# A helical minibinder against a glutathione S-transferase

The target is a glutathione S-transferase from a Rhodospirillaceae bacterium: MKLHTSLTSPFGYKCRFAVRVAGLEDRVETVEADTKSEALRALNPLSKVPTLELDDGRVVINSPLIAAYLAEQAGNSDLYPTDKAEKWDVLYLEALADGMIEAGVLVFYESLRPEGEKSPAWVEKQQAKIKMALGVFEAKTKDFGDTPHIGLLSLAAGLSWFDRRDVVGNWHADHPNLSAWLDRFMENDFWID

The starting binder has 63 residues: GEIKKEAKKMTAEQLLDAIRYYKGRYNESTENHMIYDNLINVYRRMYYRAGGSVDELRAILAQ

Folding the sequences together gives this model.
Amino acid sequence: MKLHTSLTSPFGYKCRFAVRVAGLEDRVETVEADTKSEALRALNPLSKVPTLELDDGRVVINSPLIAAYLAEQAGNSDLYPTDKAEKWDVLYLEALADGMIEAGVLVFYESLRPEGEKSPAWVEKQQAKIKMALGVFEAKTKDFGDTPHIGLLSLAAGLSWFDRRDVVGNWHADHPNLSAWLDRFMENDFWID
Amino acid sequence: GEIKKEAKKMTAEQLLDAIRYYKGRYNESTENHMIYDNLINVYRRMYYRAGGSVDELRAILAQ
């Protein structure tokens, strides 16, 4: 299988973690993709990364679906809990993290627009979503546990990406427990620098 | 790694100086942007944990 991503994509980073946590490194090749290329558009009509290309030529798009597919291919993995009650808690954390990352991606793309085309009000709206989501994660940090499920992989990918991009400034100052958690989480064997 | 361990021992001023140095290297190169961006990221994370000013960091990164 081929995982089409960019090295700097936060959702691509989430899926690269998921491949390692699922133990699928020998079955999934990471391929550098350009979102402007005709080659990626031919695989994914939305021209987005990550895109998982299967061996039979079928495609899985969207990072939650790619993660679920990888977990199914692995059989028994840490990506999703087997307990039904825990499953929805994990899916909530993934959805919140993915939504927070998407708001950050919108801020980042706005920063690439010509100055006369930028909307400060739009940026503030997206940054407010990130601020609220970070507050929820800060309050929940004590309950995360040690299993690197997809909710925590998405969160860690997003927070690491915020350290690379100036979409939220210094998120560590107001989120000390989350900051300390990320520092410990980055020590896992599956972590990609 | 070793860079991260060393960065944990640095003052906010020392971390800012490291960021300024690697931003200069980034600006001088078109082929090693990912390497220098990764180094900047290590020091930025530690700089923020040390209570570093967002405004000072933005001024350097805008160069």
């Amino acid at each position: 299988m081929k995982l089409h991503t960019s090295l700097t994509s936060p959702f691509g980073y989430k899926c690269r973690f998921a491949v390692r946590v699922a133990g699928l490194e020998d079955r999934v090749e990471t391929v550098e993709a350009d979102t402007k290329s005709e080659a990626l558009r031919a695989l994914n009509p939305l021209s987005k990364v990550p895109t998982l290309e299967l061996d039979d030529g079928r495609v899985v798009i969207n990072s939650p679906l790619i993660a679920a597919y990888l977990a199914e291919q692995a059989g028994n993995s840490d990506l999703y809990p087997t307990d039904k009650a825990e499953k929805w808690d994990v899916l909530y954390l993934e959805a919140l993290a993915d939504g927070m990352i998407e708001a950050g991606v919108l801020v980042f793309y706005e920063s690439l627009r010509p100055e006369g085309e930028k909307s400060p009000a739009w940026v503030e709206k997206q940054q407010a979503k990130i601020k609220m989501a970070l507050g929820v994660f800060e309050a929940k940090t004590k309950d995360f546990g040690d299993t690197p499920h997809i909710g925590l992989l998405s969160l860690a990918a997003g927070l690491s990406w915020f350290d690379r991009r100036d979409v939220v400034g210094n998120w560590h100052a107001d989120h000390p427990n989350l900051s300390a958690w990320l520092d410990r989480f980055m020590e896992n064997d599956f972590w990609i620098d | 790694g070793e860079i991260k361990k060393e960065a944990k021992k640095m003052t906010a001023e020392q971390l800012l100086d490291a960021i300024r140095y690697y931003k200069g290297r980034y600006n001088e190169s078109t082929e090693n942007h990912m390497i220098y961006d990764n180094l900047i990221n290590v020091y930025r994370r530690m700089y923020y944990r040390a209570g570093g000013s967002v405004d000072e960091l933005r001024a350097i990164l805008a160069q």

The target site includes the helical residues S160, D163, R164, H172, D183 and M186, and the loop residues L7, T8, R165, D166, G169, N170 and D193. All structures and binding outcomes here are predicted, and none is measured. Mutations are always in the binder, and residues numbered above 63 always belong to the target. Each design is compared with its parent, the best design so far.

## Helix 3 and the surface around target R164

The first design applies G1->S/N41->Q/M46->S to the starting binder, which has no reliable placement and so no assignable contacts. Computed binding goes up sharply, and this becomes the parent. Q41, in helix 3, hydrogen-bonds to S160 and R164 and rests against D163 and R164. S1 and S46 make no lasting contact, so Q41 is the likeliest contributor, though it is not tested alone.

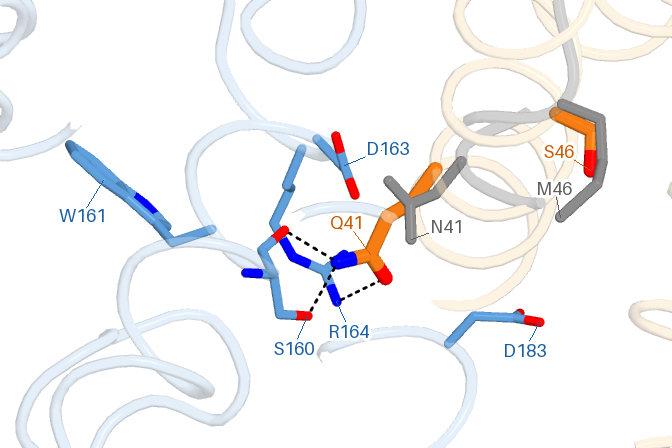
N41->Q/M46->S near target S160, D163 and R164, with old side chains gray, new ones orange and target residues blue. Only one of the repeated predictions is pictured each time, with dashes for its possible hydrogen bonds; the discussion ignores those that don't recur across predictions.

N38->T/R58->K alters a helix 3 residue that hydrogen-bonds to R164 and a helix 4 residue that forms a salt bridge with D166. The design scores far below the parent and has no dependable docking position. Threonine may be too short to reach R164, and lysine may pair less well with D166, but the effects cannot be separated.

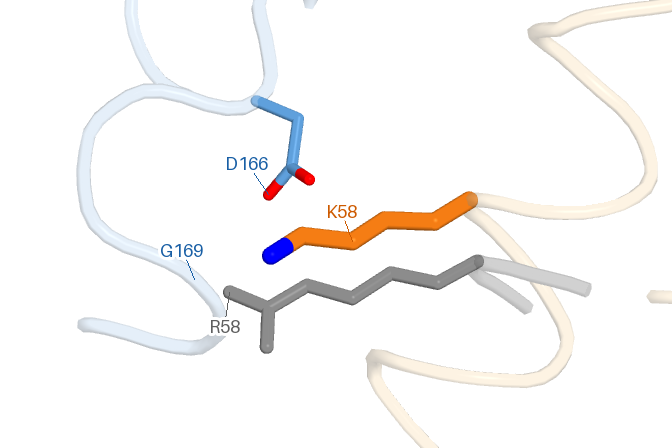
R58->K beside target D166 and G169.

Q41->K replaces the glutamine that hydrogen-bonds to S160 and R164. The modelled interaction gets stronger, and K41 is kept. Lysine retains a hydrogen bond to S160 and lies along D163 and R164, while binder R45 gains contact with H172. The acidic D163 may offset the repulsion from nearby R164.

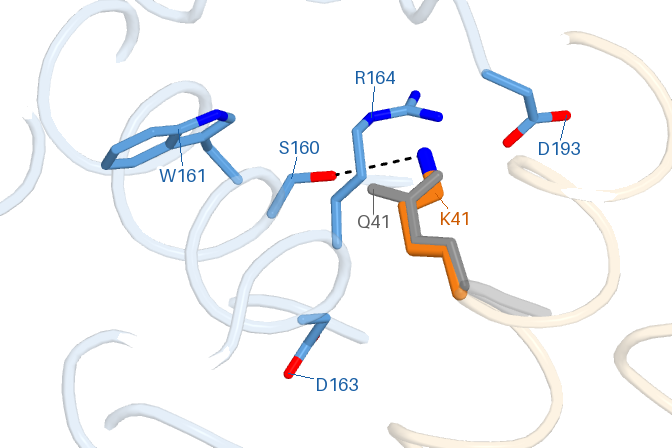
Q41->K among target S160, D163 and R164.

R44->E reverses the charge of a helix 3 residue that leans on D163 and hydrogen-bonds to the backbone of D163 and R164. It is predicted to be very harmful, leaving no clear binding mode. Glutamate cannot donate those hydrogen bonds and is probably repelled by D163.

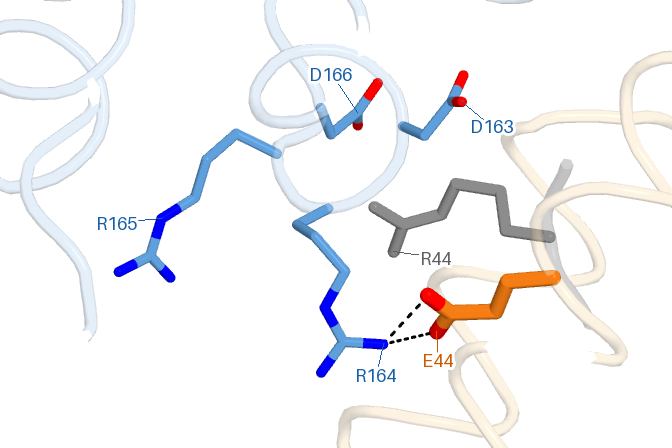
R44->E near target D163, R164 and D166.

K41->D puts a short acid in place of the lysine touching S160, D163 and R164. Computed binding goes down steeply, and the binder's placement becomes uncertain. Although aspartate might seem a natural partner for R164, it probably lacks the reach and brings negative charge too near D163.

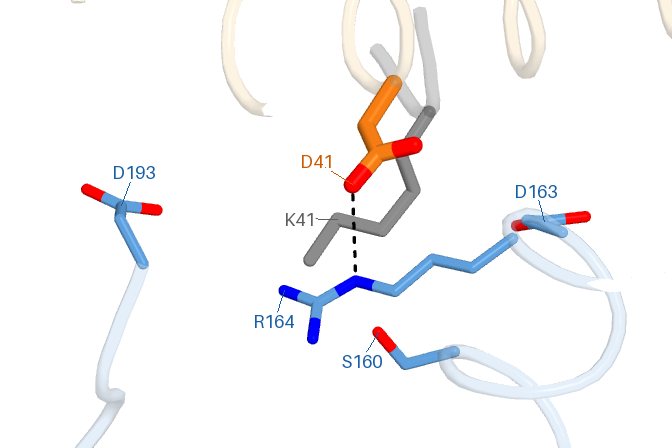
K41->D with target S160, D163 and R164.

## Along helix 3, from target L7 to H172

M34->R changes the methionine that nestles against target L7 and T8. This design scores below the parent. Arginine still touches L7 and forms a salt bridge with target E32, but loses T8. The ion pair apparently does not repay the loss of methionine's nonpolar fit.

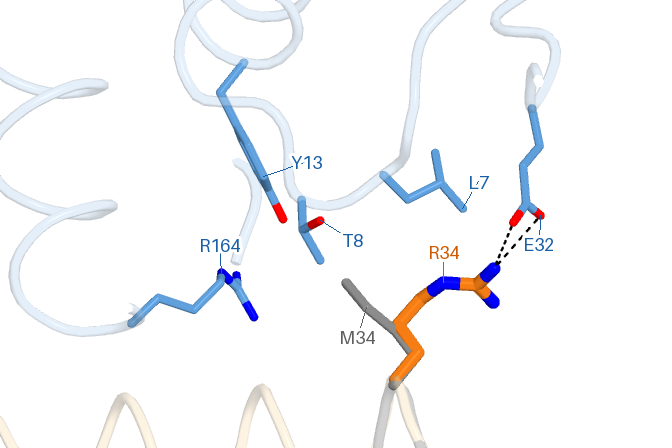
M34->R beside target L7, T8 and E32.

K41->D/R45->L/R49->G replaces three basic residues. K41 contacts S160, D163 and R164; R45 pairs with D163 and lies against H172 and M186; R49 pairs with D183, touches H172 and hydrogen-bonds to S179. The combination is predicted to diminish binding greatly, and no reliable complex emerges. Since K41->D does this alone, the design says little about either arginine.

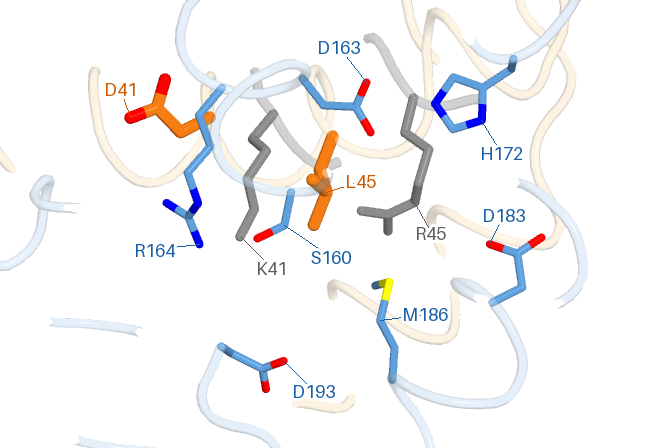
K41->D/R45->L near target D163, R164, H172 and M186.

D37->P substitutes the aspartate that forms salt bridges with R164 and R165. The modelled interaction gets much weaker, with no settled orientation. Proline removes the charge and lacks the backbone NH that a helix needs, so both lost pairing and distortion may contribute.

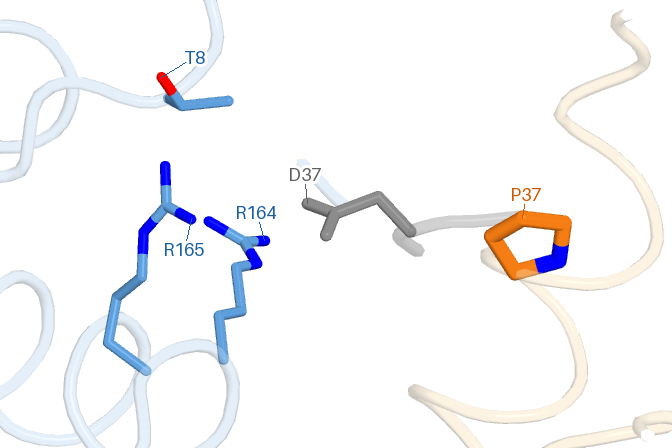
D37->P facing target T8, R164 and R165.

R45->P falls in the middle of helix 3, where arginine meets D163, H172 and M186. It scores far below the parent and cannot be placed with confidence. Besides removing the D163 salt bridge, proline probably bends the helix that presents most of the contacts.

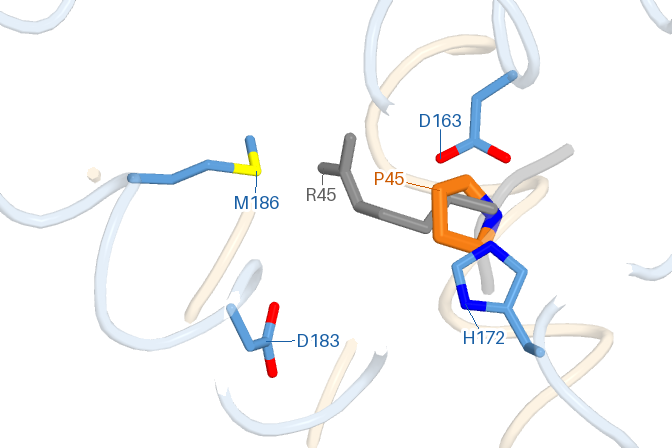
R45->P with target D163, H172 and M186.

## The edges at target M186 and N170

K4->R/K41->G/V54->A spans three helices. In helix 1, K4 touches M186 and pairs with D193; K41 meets S160, D163 and R164; in helix 4, V54 rests on N170. Computed binding goes down.

R4 adds a hydrogen bond to the M186 backbone and a salt bridge with E187, and the backbone of binder G52 gains a hydrogen bond to N170. However, G41 and A54 only graze the target, and binder D37 loses its salt bridge with R164. These losses plausibly outweigh the gains.

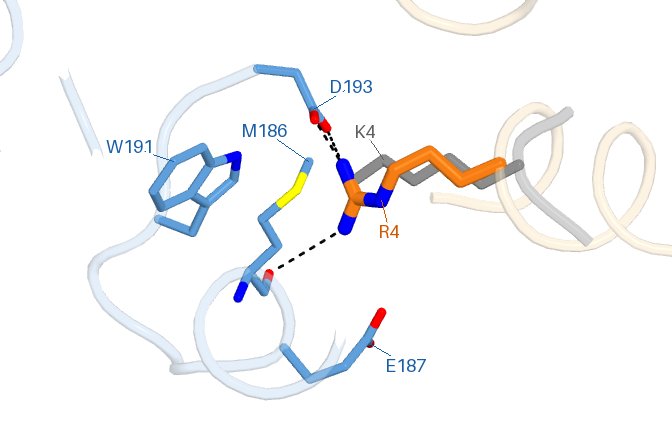
K4->R near target M186, E187 and D193.

K4->R on its own replaces the lysine at M186 and D193, leaving K41 and V54 intact. It is predicted to boost binding and is carried forward. R4 again reaches E187 and the M186 backbone, although K41 loses its hydrogen bond to S160. The broad guanidinium group probably helps by engaging several partners at once. The preceding decline therefore points to K41->G, V54->A or both.

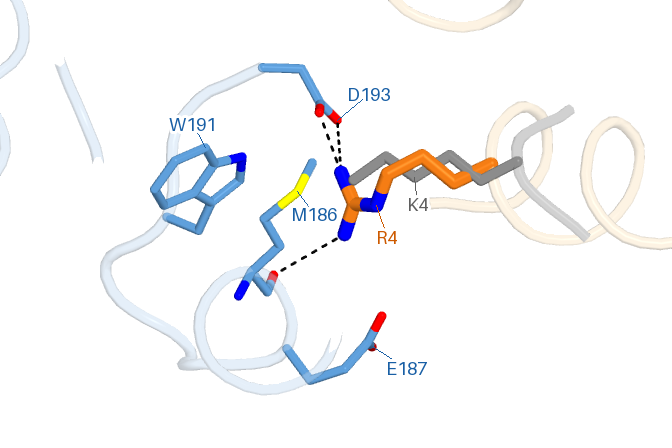
K4->R beside target M186, E187, W191 and D193.

Y48->K exchanges the helix 3 tyrosine that covers G169, N170 and H172 and makes a backbone hydrogen bond to N170. Predicted binding falls sharply, and the binder has no well-defined position. A flexible, charged chain is probably a poor substitute for a flat ring against this loop.

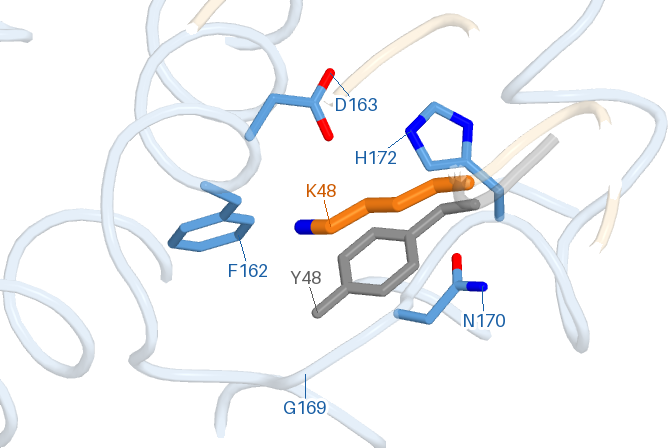
Y48->K against target G169, N170 and H172.

## The surrounding scaffold and the face toward target R164

A12->L/I60->V changes residues in helices 2 and 4, neither in steady contact with the target. The design scores above the parent and replaces it. Neither new residue engages the target, and binder R58 loses its close packing against D166, so the contacts do not explain the gain.

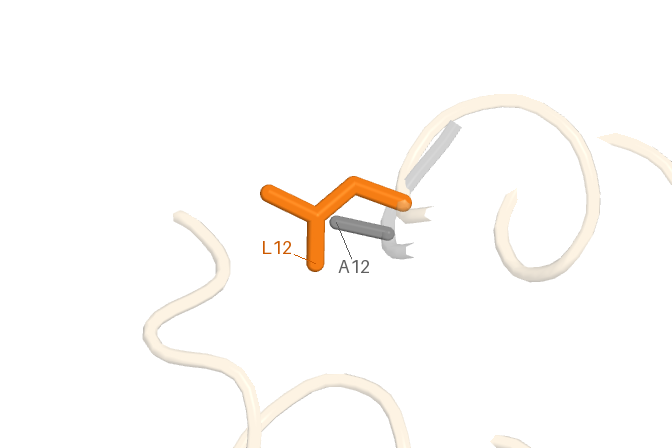
A12->L, with no target residue close enough to draw.

K5->R/G24->A alters positions in helices 1 and 2 that lack persistent target contacts. The pair is predicted to be harmless but no real help, and the parent stays. Both new side chains also remain out of the interface.

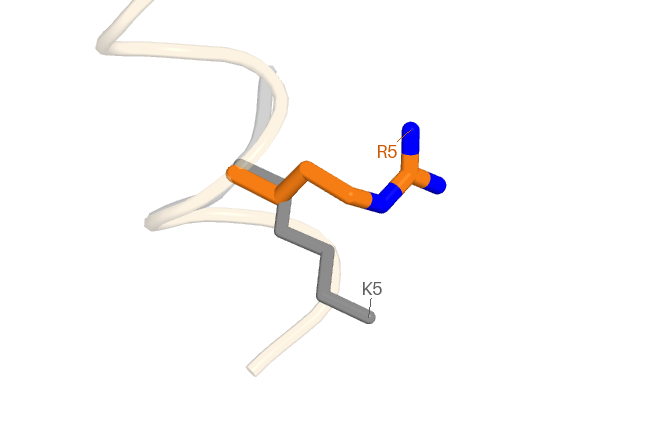
K5->R, with no target residue nearby.

I3->L/H33->K involves residues in helices 1 and 3 that have no regular partner on the target. Computed binding is essentially unchanged, and neither mutation is kept. L3 and K33 find no partner either, which probably accounts for the result.

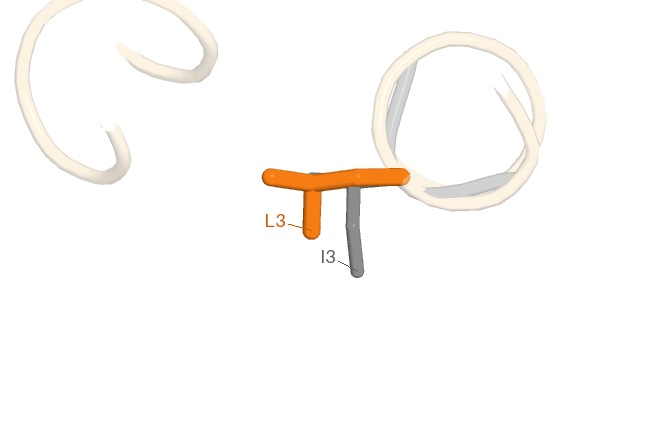
I3->L, with no target residue in drawing range.

D37->Y/K41->R changes the aspartate paired with R164 and R165 and the lysine lying along D163 and R164. The modelled interaction gets far weaker. Y37 touches R164 and hydrogen-bonds to its backbone, but the salt bridges are gone. R41 keeps the contacts of lysine, including the like charge near R164. Losing the acid is the likelier cause, although a cost from the bulkier arginine cannot be excluded.

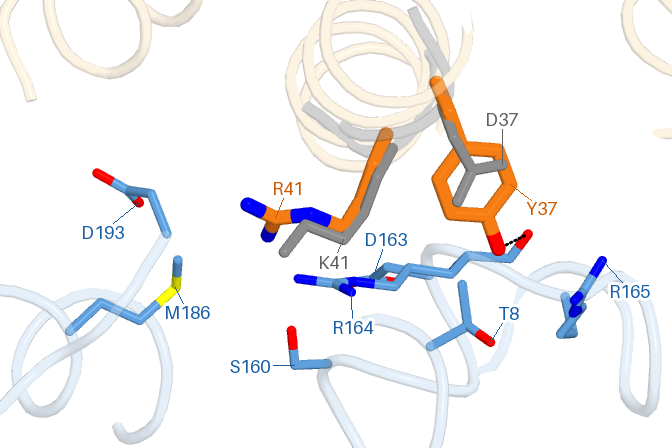
D37->Y/K41->R around target D163, R164 and R165.

H33->K alone replaces a histidine that makes no stable target contact, despite neighbouring binder M34. It scores about level with the parent and is not adopted. Lysine likewise stays unengaged, suggesting that this position contributes little to recognition.

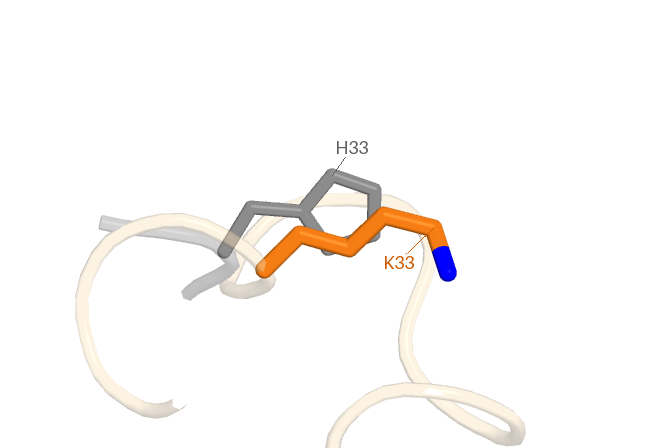
H33->K, with no target residue near enough to show.

## What the target asks of a binder

The best design carries G1->S/K4->R/A12->L/N41->K/M46->S/I60->V. It scores far above the start and has a confidently predicted interface.

Its sequence is: SEIRKEAKKMTLEQLLDAIRYYKGRYNESTENHMIYDNLIKVYRRSYYRAGGSVDELRAVLAQ

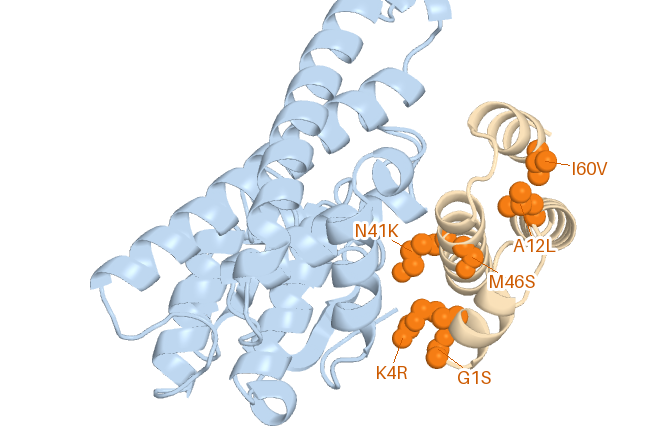
The final complex, with the target pale blue, the binder pale orange and side chains that differ from the start as orange spheres.

The predictions favor an unbroken helix 3 whose charges match their local partners. Binder position 37 suits an acid facing R164 and R165. Position 41, one turn along, does best with lysine against D163 and R164, with glutamine a workable alternative. Position 44 suits arginine, which donates hydrogen bonds to the target backbone. Flanking this polar centre, the models prefer methionine at 34 against target L7 and T8, and tyrosine at 48 over G169 and N170. In helix 1, arginine is favored over lysine at position 4, beside M186 and D193.

Other modelled contacts are worth retaining, although their individual value is not established. Binder K8, R45 and R58 pair with target D183, D163 and D166, respectively. Binder N38 hydrogen-bonds to R164, R49 hydrogen-bonds to S179, and V54 rests on N170.

The predictions disfavor acids at 41 or 44, proline within helix 3, and basic replacements for M34 or Y48. They also disfavor shrinking 41 and 54 together, and the pairs N38->T/R58->K and D37->Y/K41->R. Positive charge appears useful only where the side chain's shape and reach also suit the site.